# Substitutions in a minibinder against a Nosematidae ribosomal protein

The target was a ribosomal protein from Nosematidae.

Target sequence: MIPIAFPLATDEQLRMINSYIENNTNLITGIKSCLKEINRESKGVLVLMGDTSPMDLITHLPGLCEEKNIKYIFVKSRKLLLKDYTSLFIHKKSYEELYNSILLSNN

Starting binder sequence: PSDEEVLRRAEELAEKVRELAKKRPNVDADSAVEFMNSFLRRERGKPSTEKRQAAAVRVFEKAYGPELAEVFKEKVEIVFNQ

Computed backbone of the complex, before any changes:
């Protein structure tokens, strides 16, 4: 697991993420699409993978989320997801319970 | 400061990170240097804000500890605030 993988999803948060993947189409996935949402300052949660290699693919994303007050969370490994994604962005309005379970990482 | 001076000081700080990490067996020195280089590469040639710099230092500190974070903060200050 990469050293910057904080905060880690709890088992409950992981179950919610997998429920979202299972029950929704038109997911926002991949680093490029997720970065677009961050730059738009969309209200939601960036989901990253703790086994991302090379780490350079995502090193800039936690800091950018903190700068823009966007919630972010790491799943320990992409193998824990029901489908194989490098990243996800889940809008607050798409899953308010998940959004509310995650604290902003700031200061 | 010249581009050559900035590169030389950046290399000195990378060496300092590696030396500090040797004294801390649970610290991944190679990934810490990778983080530092990735940040500098991505921010090169564009204005970097204090807010973005502070956020990067906070992320680094959580991963690598306060001692290495002070070195990273010094490197950021040299590159962007000189």
């Amino acid at each position: 697991m990469i050293p910057i993988a904080f905060p880690l999803a709890t088992d409950e948060q992981l179950r919610m993420i997998n429920s979202y993947i299972e029950n929704n189409t038109n997911l926002i996935t991949g680093i490029k699409s997720c970065l677009k949402e961050i730059n738009r300052e969309s209200k939601g949660v960036l989901v990253l993978m703790g086994d991302t290699s090379p780490m350079d693919l995502i090193t800039h994303l936690p800091g950018l989320c903190e700068e823009k007050n966007i919630k972010y969370i790491f799943v320990k490994s992409r193998k824990l997801l029901l489908k194989d994604y490098t990243s996800l962005f889940i809008h607050k309005k798409s899953y308010e319970e998940l959004y509310n379970s995650i604290l902003l990482s700031n200061n | 400061p010249s581009d050559e001076e900035v590169l030389r000081r950046a290399e000195e700080l990378a060496e300092k990170v590696r030396e500090l990490a040797k004294k801390r067996p649970n610290v991944d020195a190679d990934s810490a240097v990778e983080f530092m280089n990735s940040f500098l590469r991505r921010e090169r040639g564009k204005p970097s804000t204090e807010k973005r710099q502070a956020a990067a230092v906070r992320v680094f500190e959580k991963a690598y500890g306060p001692e290495l974070a002070e070195v990273f903060k010094e490197k950021v200050e040299i590159v962007f605030n000189q």

All structures, and the effect of every sequence change, were predicted by computer rather than measured.

## Step 1: S38L

Given S38L, the variant was expected to bind less well than the starting design, which was retained. Ser38, on binder helix 2, had hydrogen-bonded to target Asp56 and Thr59. Leucine only rested against them, and binder Arg41 and Arg42 lost their salt bridges to Asp56. A larger, nonpolar side chain probably disturbed the polar network around that aspartate.

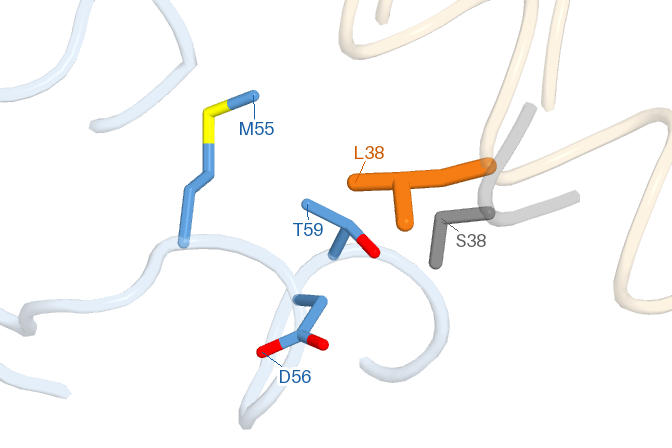
S38L near target Met55, Asp56 and Thr59, with the old side chain in gray, the new one in orange and target residues in blue. In every panel, a dashed line is a polar contact in that particular model; the discussion ignores those that don't recur across predictions.

## Step 2: L7E

With L7E introduced, predicted affinity held roughly steady, and the substitution was not kept. Neither leucine nor glutamate at this helix 1 position made lasting contact with the target, which may be why adding a charge mattered so little.

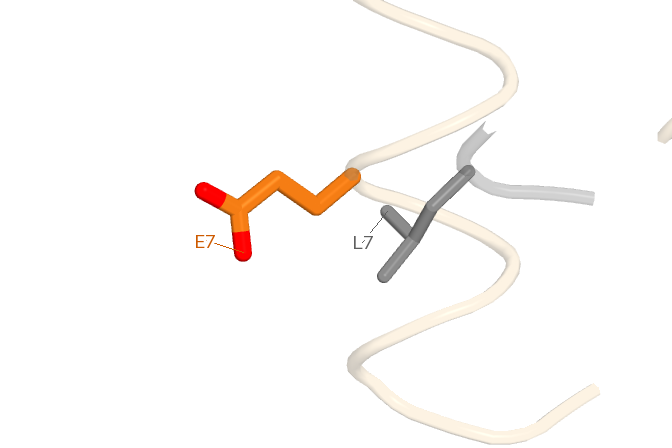
L7E, with the old binder laid onto the new pose and no target residue close enough to draw.

## Step 3: R42Y, T49V and A55I

For R42Y, T49V and A55I together, the model expected binding to fall sharply, so none was kept. Binder Arg42, on helix 2, had engaged target Asp56 and His60. The binder's loop residue Thr49 had grazed target Glu67, and its Ala55, on helix 3, had sat against target Gly63. The variant could not be placed reliably on the target. Losing the arginine or crowding the glycine could each have contributed.

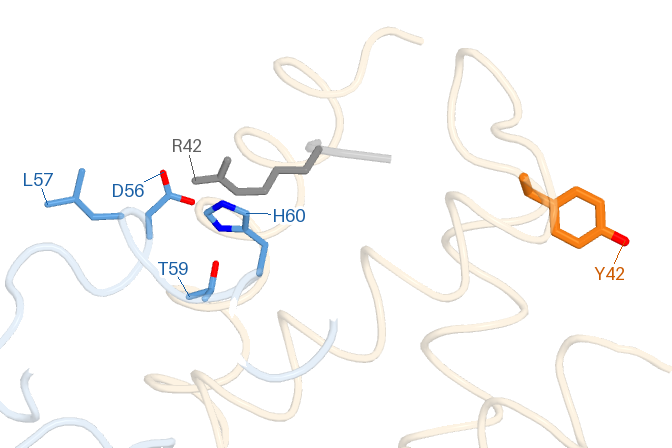
R42Y, with the variant laid onto the earlier design's pose beside target Asp56, Leu57, Thr59 and His60.

## Step 4: A10L, R24H and R58Y

Checked in silico, A10L, R24H and R58Y looked like an upgrade in predicted binding, and all three entered the best design so far. Binder positions 10, on helix 1, and 24, in a loop, had no stable target contact before or after. On helix 3, Arg58's salt bridge to target Glu66 gave way to tyrosine packing against the same residue.

Binder Ala55 also gained contact with target Glu67, and binder Tyr64 with target Ile4, although helix 2 lost some hydrogen bonding. The new ring was a plausible contributor, but the gain belonged to the three substitutions as a set.

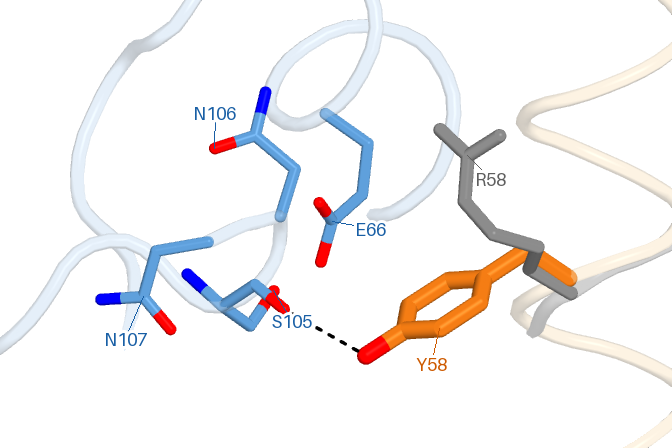
R58Y beside target Glu66, Ser105, Asn106 and Asn107.

## Step 5: S38I

As a variant of the best design so far, S38I was a weaker predicted binder and was dropped. Isoleucine touched target Asp56 and Thr59 but could not replace serine's hydrogen bond to Asp56. As with leucine, binder Arg41 and Arg42 lost their salt bridges, again suggesting that this network needed a small polar neighbor.

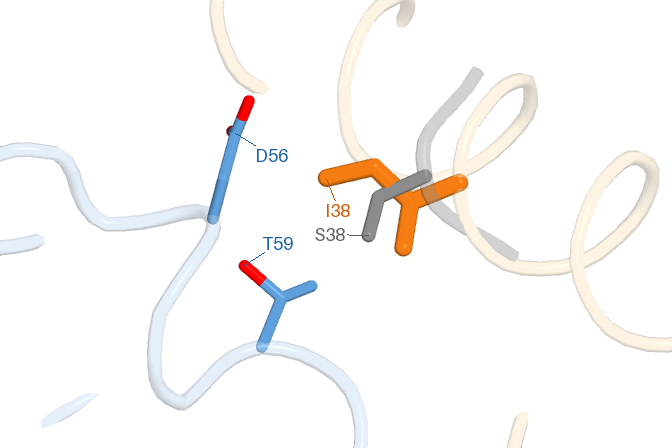
S38I next to target Asp56 and Thr59.

## Step 6: E34I, F35L and R42V

Given E34I, F35L and R42V, all on helix 2, binding was expected to fall far short of the best design so far, and the set was discarded. Binder Glu34 had only brushed target Pro54, Met55 and Asp56, and isoleucine made no lasting contact. Leu35 still met target Ile4 and Thr59, as phenylalanine had. Val42 lost the arginine's whole hold on target Asp56 and His60. That was the most visible loss, though its share of the decline could not be separated.

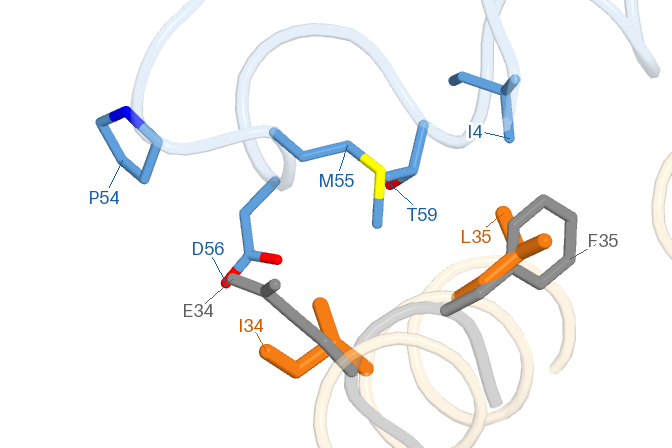
F35L and E34I with target Ile4, Pro54, Met55, Asp56 and Thr59.

## Step 7: Y58Q

With Y58Q introduced, predicted affinity fell, so tyrosine stayed. Glutamine gave up the packing against target Glu66 and only skimmed target Ser105, while binder Ala55 lost contact with target Glu67. This single change supported a role for the tyrosine, whose broad ring probably covered this patch better than a flexible amide could.

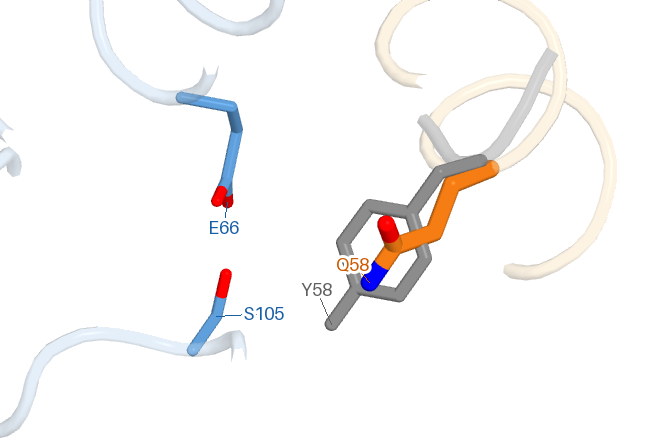
Y58Q beside target Glu66 and Ser105.

## Step 8: F35L

For F35L alone, the model expected a steep drop in binding, and phenylalanine was retained. Binder Phe35 had lain against target Ile4 and Thr59, whereas the variant had no dependable binding pose. Leucine is also hydrophobic, so the ring's size and flat shape seemed to matter. Its preserved contacts in step 6 had therefore been no evidence that it was harmless.

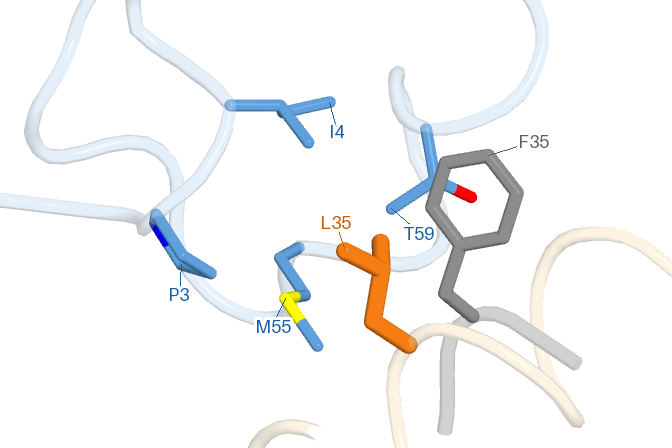
F35L among target Pro3, Ile4, Met55 and Thr59.

## Step 9: R42L

Checked in silico, R42L looked like a downgrade in predicted binding and was set aside. Leucine preserved the packing against target His60. It could not, however, reproduce arginine's salt bridge to target Asp56 or its hydrogen bonds to that residue's backbone and to His60. Nonpolar contact apparently did only part of the job here.

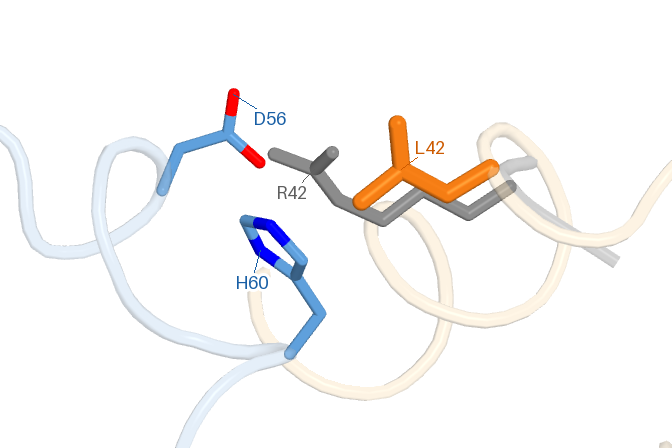
R42L beside target Asp56 and His60.

## Step 10: R42L, A63G and Y64L

The variant combining R42L, A63G and Y64L was a far weaker predicted binder than the best design so far and was not kept. Besides removing Arg42, it shrank two helix 3 residues: Ala63 had touched target Pro3, Ile4 and Phe6, and Tyr64 had touched the first two of these. No trustworthy pose emerged. The decline exceeded that of R42L alone, perhaps because packing was lost or glycine loosened the helix.

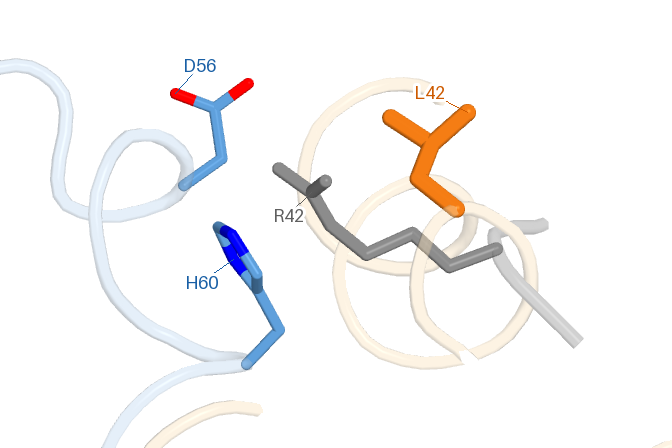
R42L in the triple variant, with target Asp56 and His60.

## Step 11: K75Q

Given K75Q, the variant was expected to surpass the best design so far in binding, and it took that design's place. Neither lysine nor glutamine at this helix 4 position had a persistent target contact. Elsewhere, binder Glu34 gained hydrogen bonds to the backbone of target Met55 and Asp56, and binder Tyr58 reached target Asn107. Binder Arg52 also no longer lay near the like charge of target Lys68. These shifts looked favorable, but the contacts did not explain how Gln75 produced them.

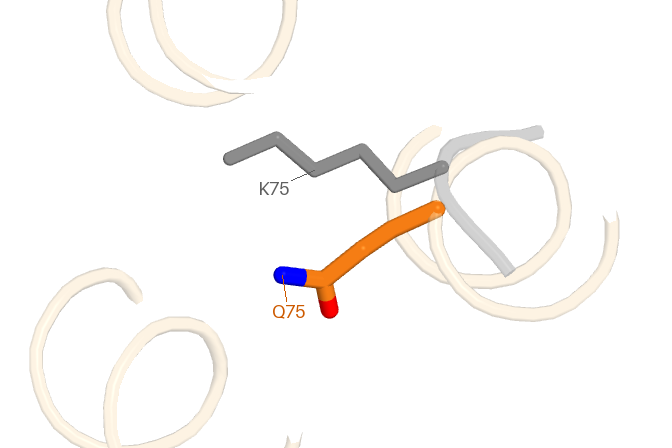
K75Q, with no target residue near enough to be shown.

## Step 12: K51E, R52Y and Y64L

With K51E, R52Y and Y64L introduced on helix 3, predicted affinity fell steeply, and all three were dropped. Binder Lys51 had hydrogen-bonded to the backbone of target Glu67, and binder Arg52 had formed a salt bridge with its side chain. The variant's placement was uncertain. Removing positive charges and adding a negative one beside a glutamate was probably costly, but so might have been the loss of the Tyr64 ring from against target Pro3 and Ile4.

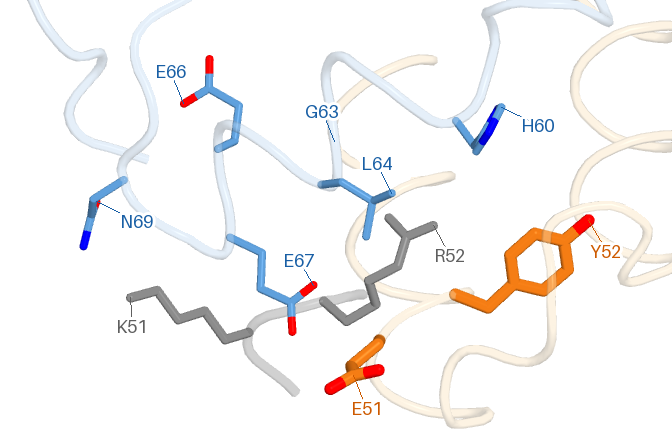
K51E and R52Y, with the variant laid onto the earlier design's pose near target His60, Glu66, Glu67 and Asn69.

## Step 13: S31W

For S31W, the model expected much weaker binding, so serine stayed. Ser31, on binder helix 2, had touched only target Pro3, while tryptophan reached target Ile2 and Met55 as well. Yet binder Glu34 lost its hydrogen bonds to the target backbone, and binder Tyr64 lost target Ile4. Although hydrogen bonds appeared elsewhere, the bulky ring may have gained its contacts by displacing useful ones.

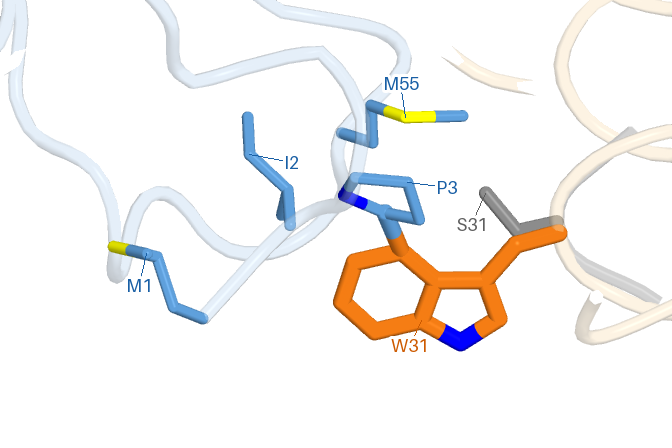
S31W with target Met1, Ile2, Pro3 and Met55.

## Step 14: K23R

Checked in silico, K23R looked like a wash for predicted binding and was not carried forward. The exchange preserved a positive charge on helix 1, where neither side chain steadily engaged the target.

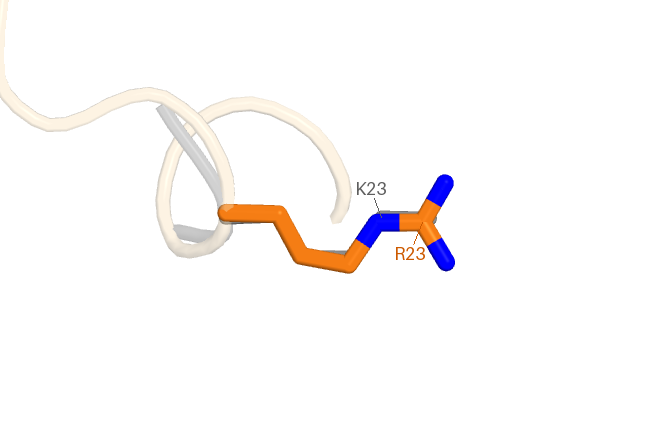
K23R, with no target residue within drawing range.

## Step 15: S38R, R41M and A63Y

As a variant of the best design so far, S38R with R41M and A63Y was a much poorer predicted binder and was rejected. It removed both the Ser38 hydroxyl and the Arg41 charge that had held target Asp56. It also put a large ring where binder Ala63 had fitted against target Pro3 and Ile4. Lost polar bonds and crowding were both plausible causes, but there was no reliable pose to inspect.

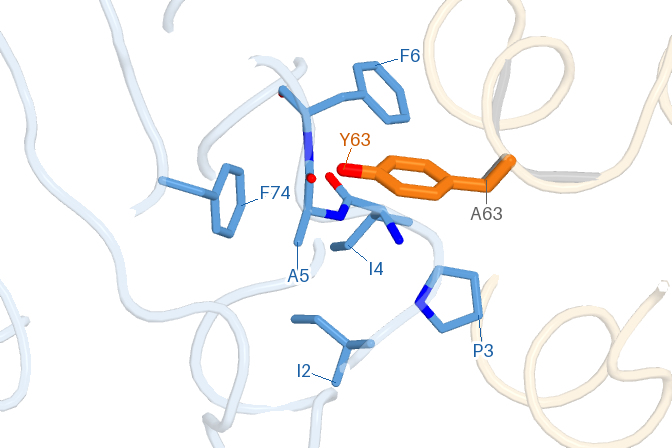
A63Y, with the variant laid onto the earlier design's pose near target Pro3, Ile4, Phe6 and Phe74.

## Step 16: R41T

Given R41T, binding was expected to fall well short of the best design so far, so arginine remained on this turn of helix 2. Threonine, short and uncharged, lost the salt bridge to target Asp56 and found no stable contact in its place. Neighboring binder Arg42 also lost its hydrogen bond to target His60. The large drop suggested that Arg41 supported the surrounding network as well as supplying a charge.

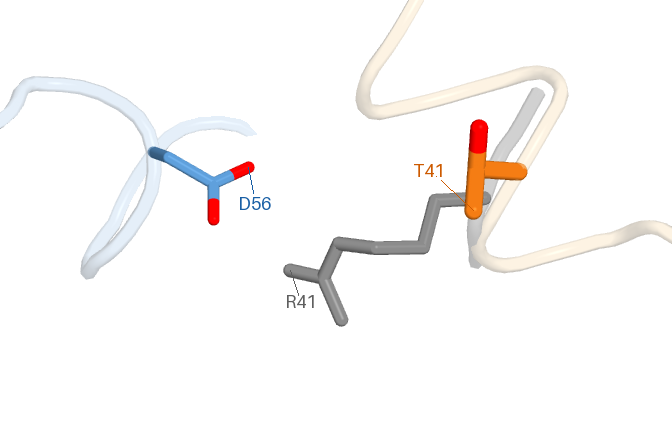
R41T near target Asp56.

## Step 17: R42Q

With R42Q introduced, computed affinity declined, and the substitution was dropped. Like leucine, glutamine lay against target His60 but made none of arginine's polar bonds to that residue or to target Asp56. New contacts from binder Phe35 and Ser38 did not compensate. Polarity alone seemed insufficient without arginine's reach and charge.

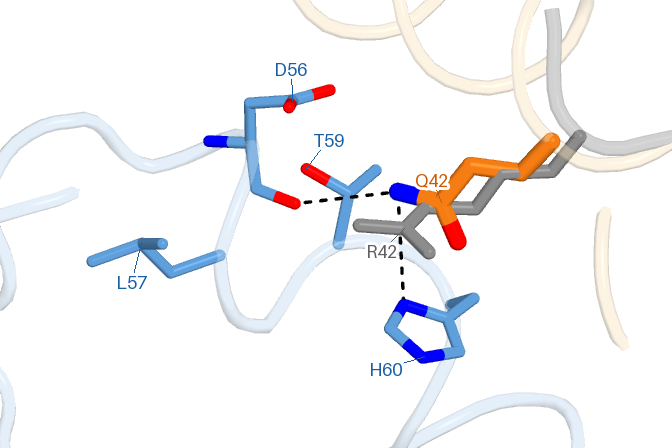
R42Q among target Asp56, Leu57, Thr59 and His60.

## Step 18: A56F

For A56F, the model expected binding to rise, and the variant became the best design so far. Ala56, on binder helix 3, had made no consistent contact with the target. Phenylalanine reached target His60, Gly63 and Leu64, although binder Tyr64 lost its contact with target Ile4. Unlike tryptophan at position 31, this ring appeared to fill available space, adding nonpolar contact without costing any polar bonds.

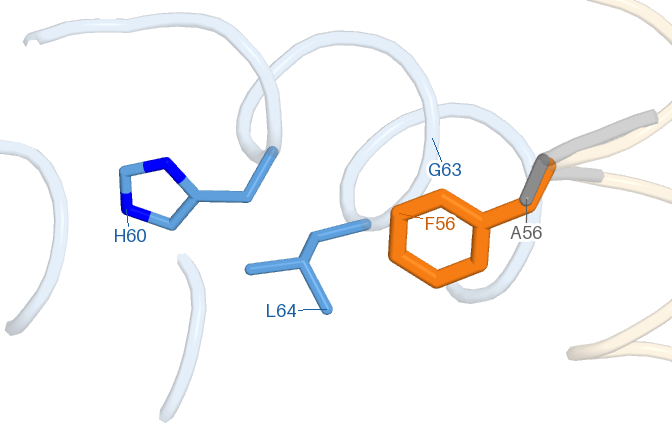
A56F with target His60, Gly63 and Leu64.

## Step 19: R42N, R52H and A55I

Checked in silico, R42N, R52H and A55I looked like a major downgrade in predicted binding, and none was kept. Binder Asn42 retained only packing against target His60, and binder His52 traded the salt bridge to target Glu67 for a hydrogen bond. Binder Ile55 still touched target Gly63 and Glu66, but no longer Glu67. Binder Lys51 also let go of Glu67, and binder Phe56 of Gly63. Lost charges and extra bulk may have acted together.

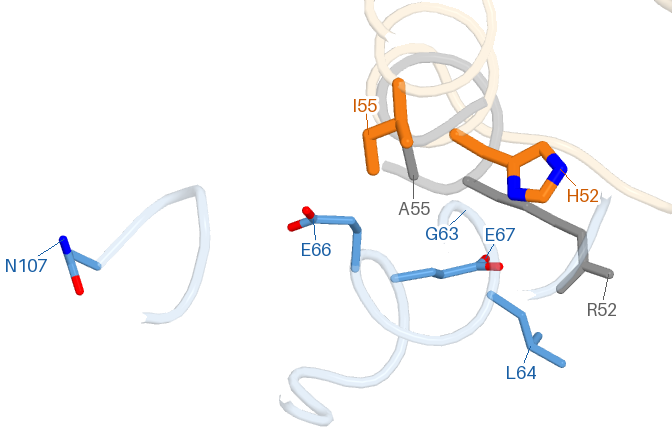
A55I and R52H beside target Gly63, Leu64, Glu66 and Glu67.

## The resulting design

The best design overall came from step 18 and carried A10L, R24H, A56F, R58Y and K75Q. It was predicted to bind far better than the starting design, and its interface was modelled with confidence.

Final binder sequence: PSDEEVLRRLEELAEKVRELAKKHPNVDADSAVEFMNSFLRRERGKPSTEKRQAAFVYVFEKAYGPELAEVFKEQVEIVFNQ

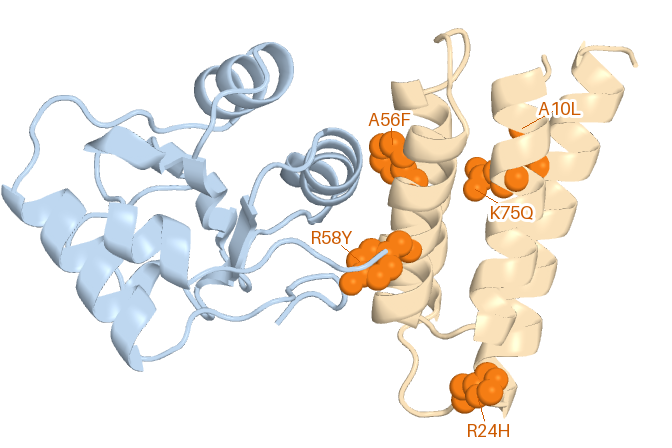
The whole final complex, with the target in pale blue, the binder in pale orange and side chains that differ from the start as orange spheres.

## What this target wants from a binder

On binder helix 2, the predictions favored a polar, positively charged group around target Asp56: a small hydrogen-bonding serine at 38 and arginines at 41 and 42, with Arg42 also holding target His60. Beside it, they favored phenylalanine at 35 against target Ile4 and Thr59.

On helix 3, they favored aromatic rings: Phe56 against target His60, Gly63 and Leu64, and Tyr58 against target Glu66, Ser105 and Asn107. Binder Lys51 and Arg52 held target Glu67, the small Ala55 fitted against target Gly63, and binder Ala63 and Tyr64 covered target Pro3. These five were changed only in combinations, so their individual requirements remained less certain.

The predictions argued against branched nonpolar residues at binder position 38, shorter neutral replacements for Arg41 or Arg42, leucine at 35 and tryptophan at 31. They favored added bulk where it reached uncovered target surface and left the network around target Asp56 intact.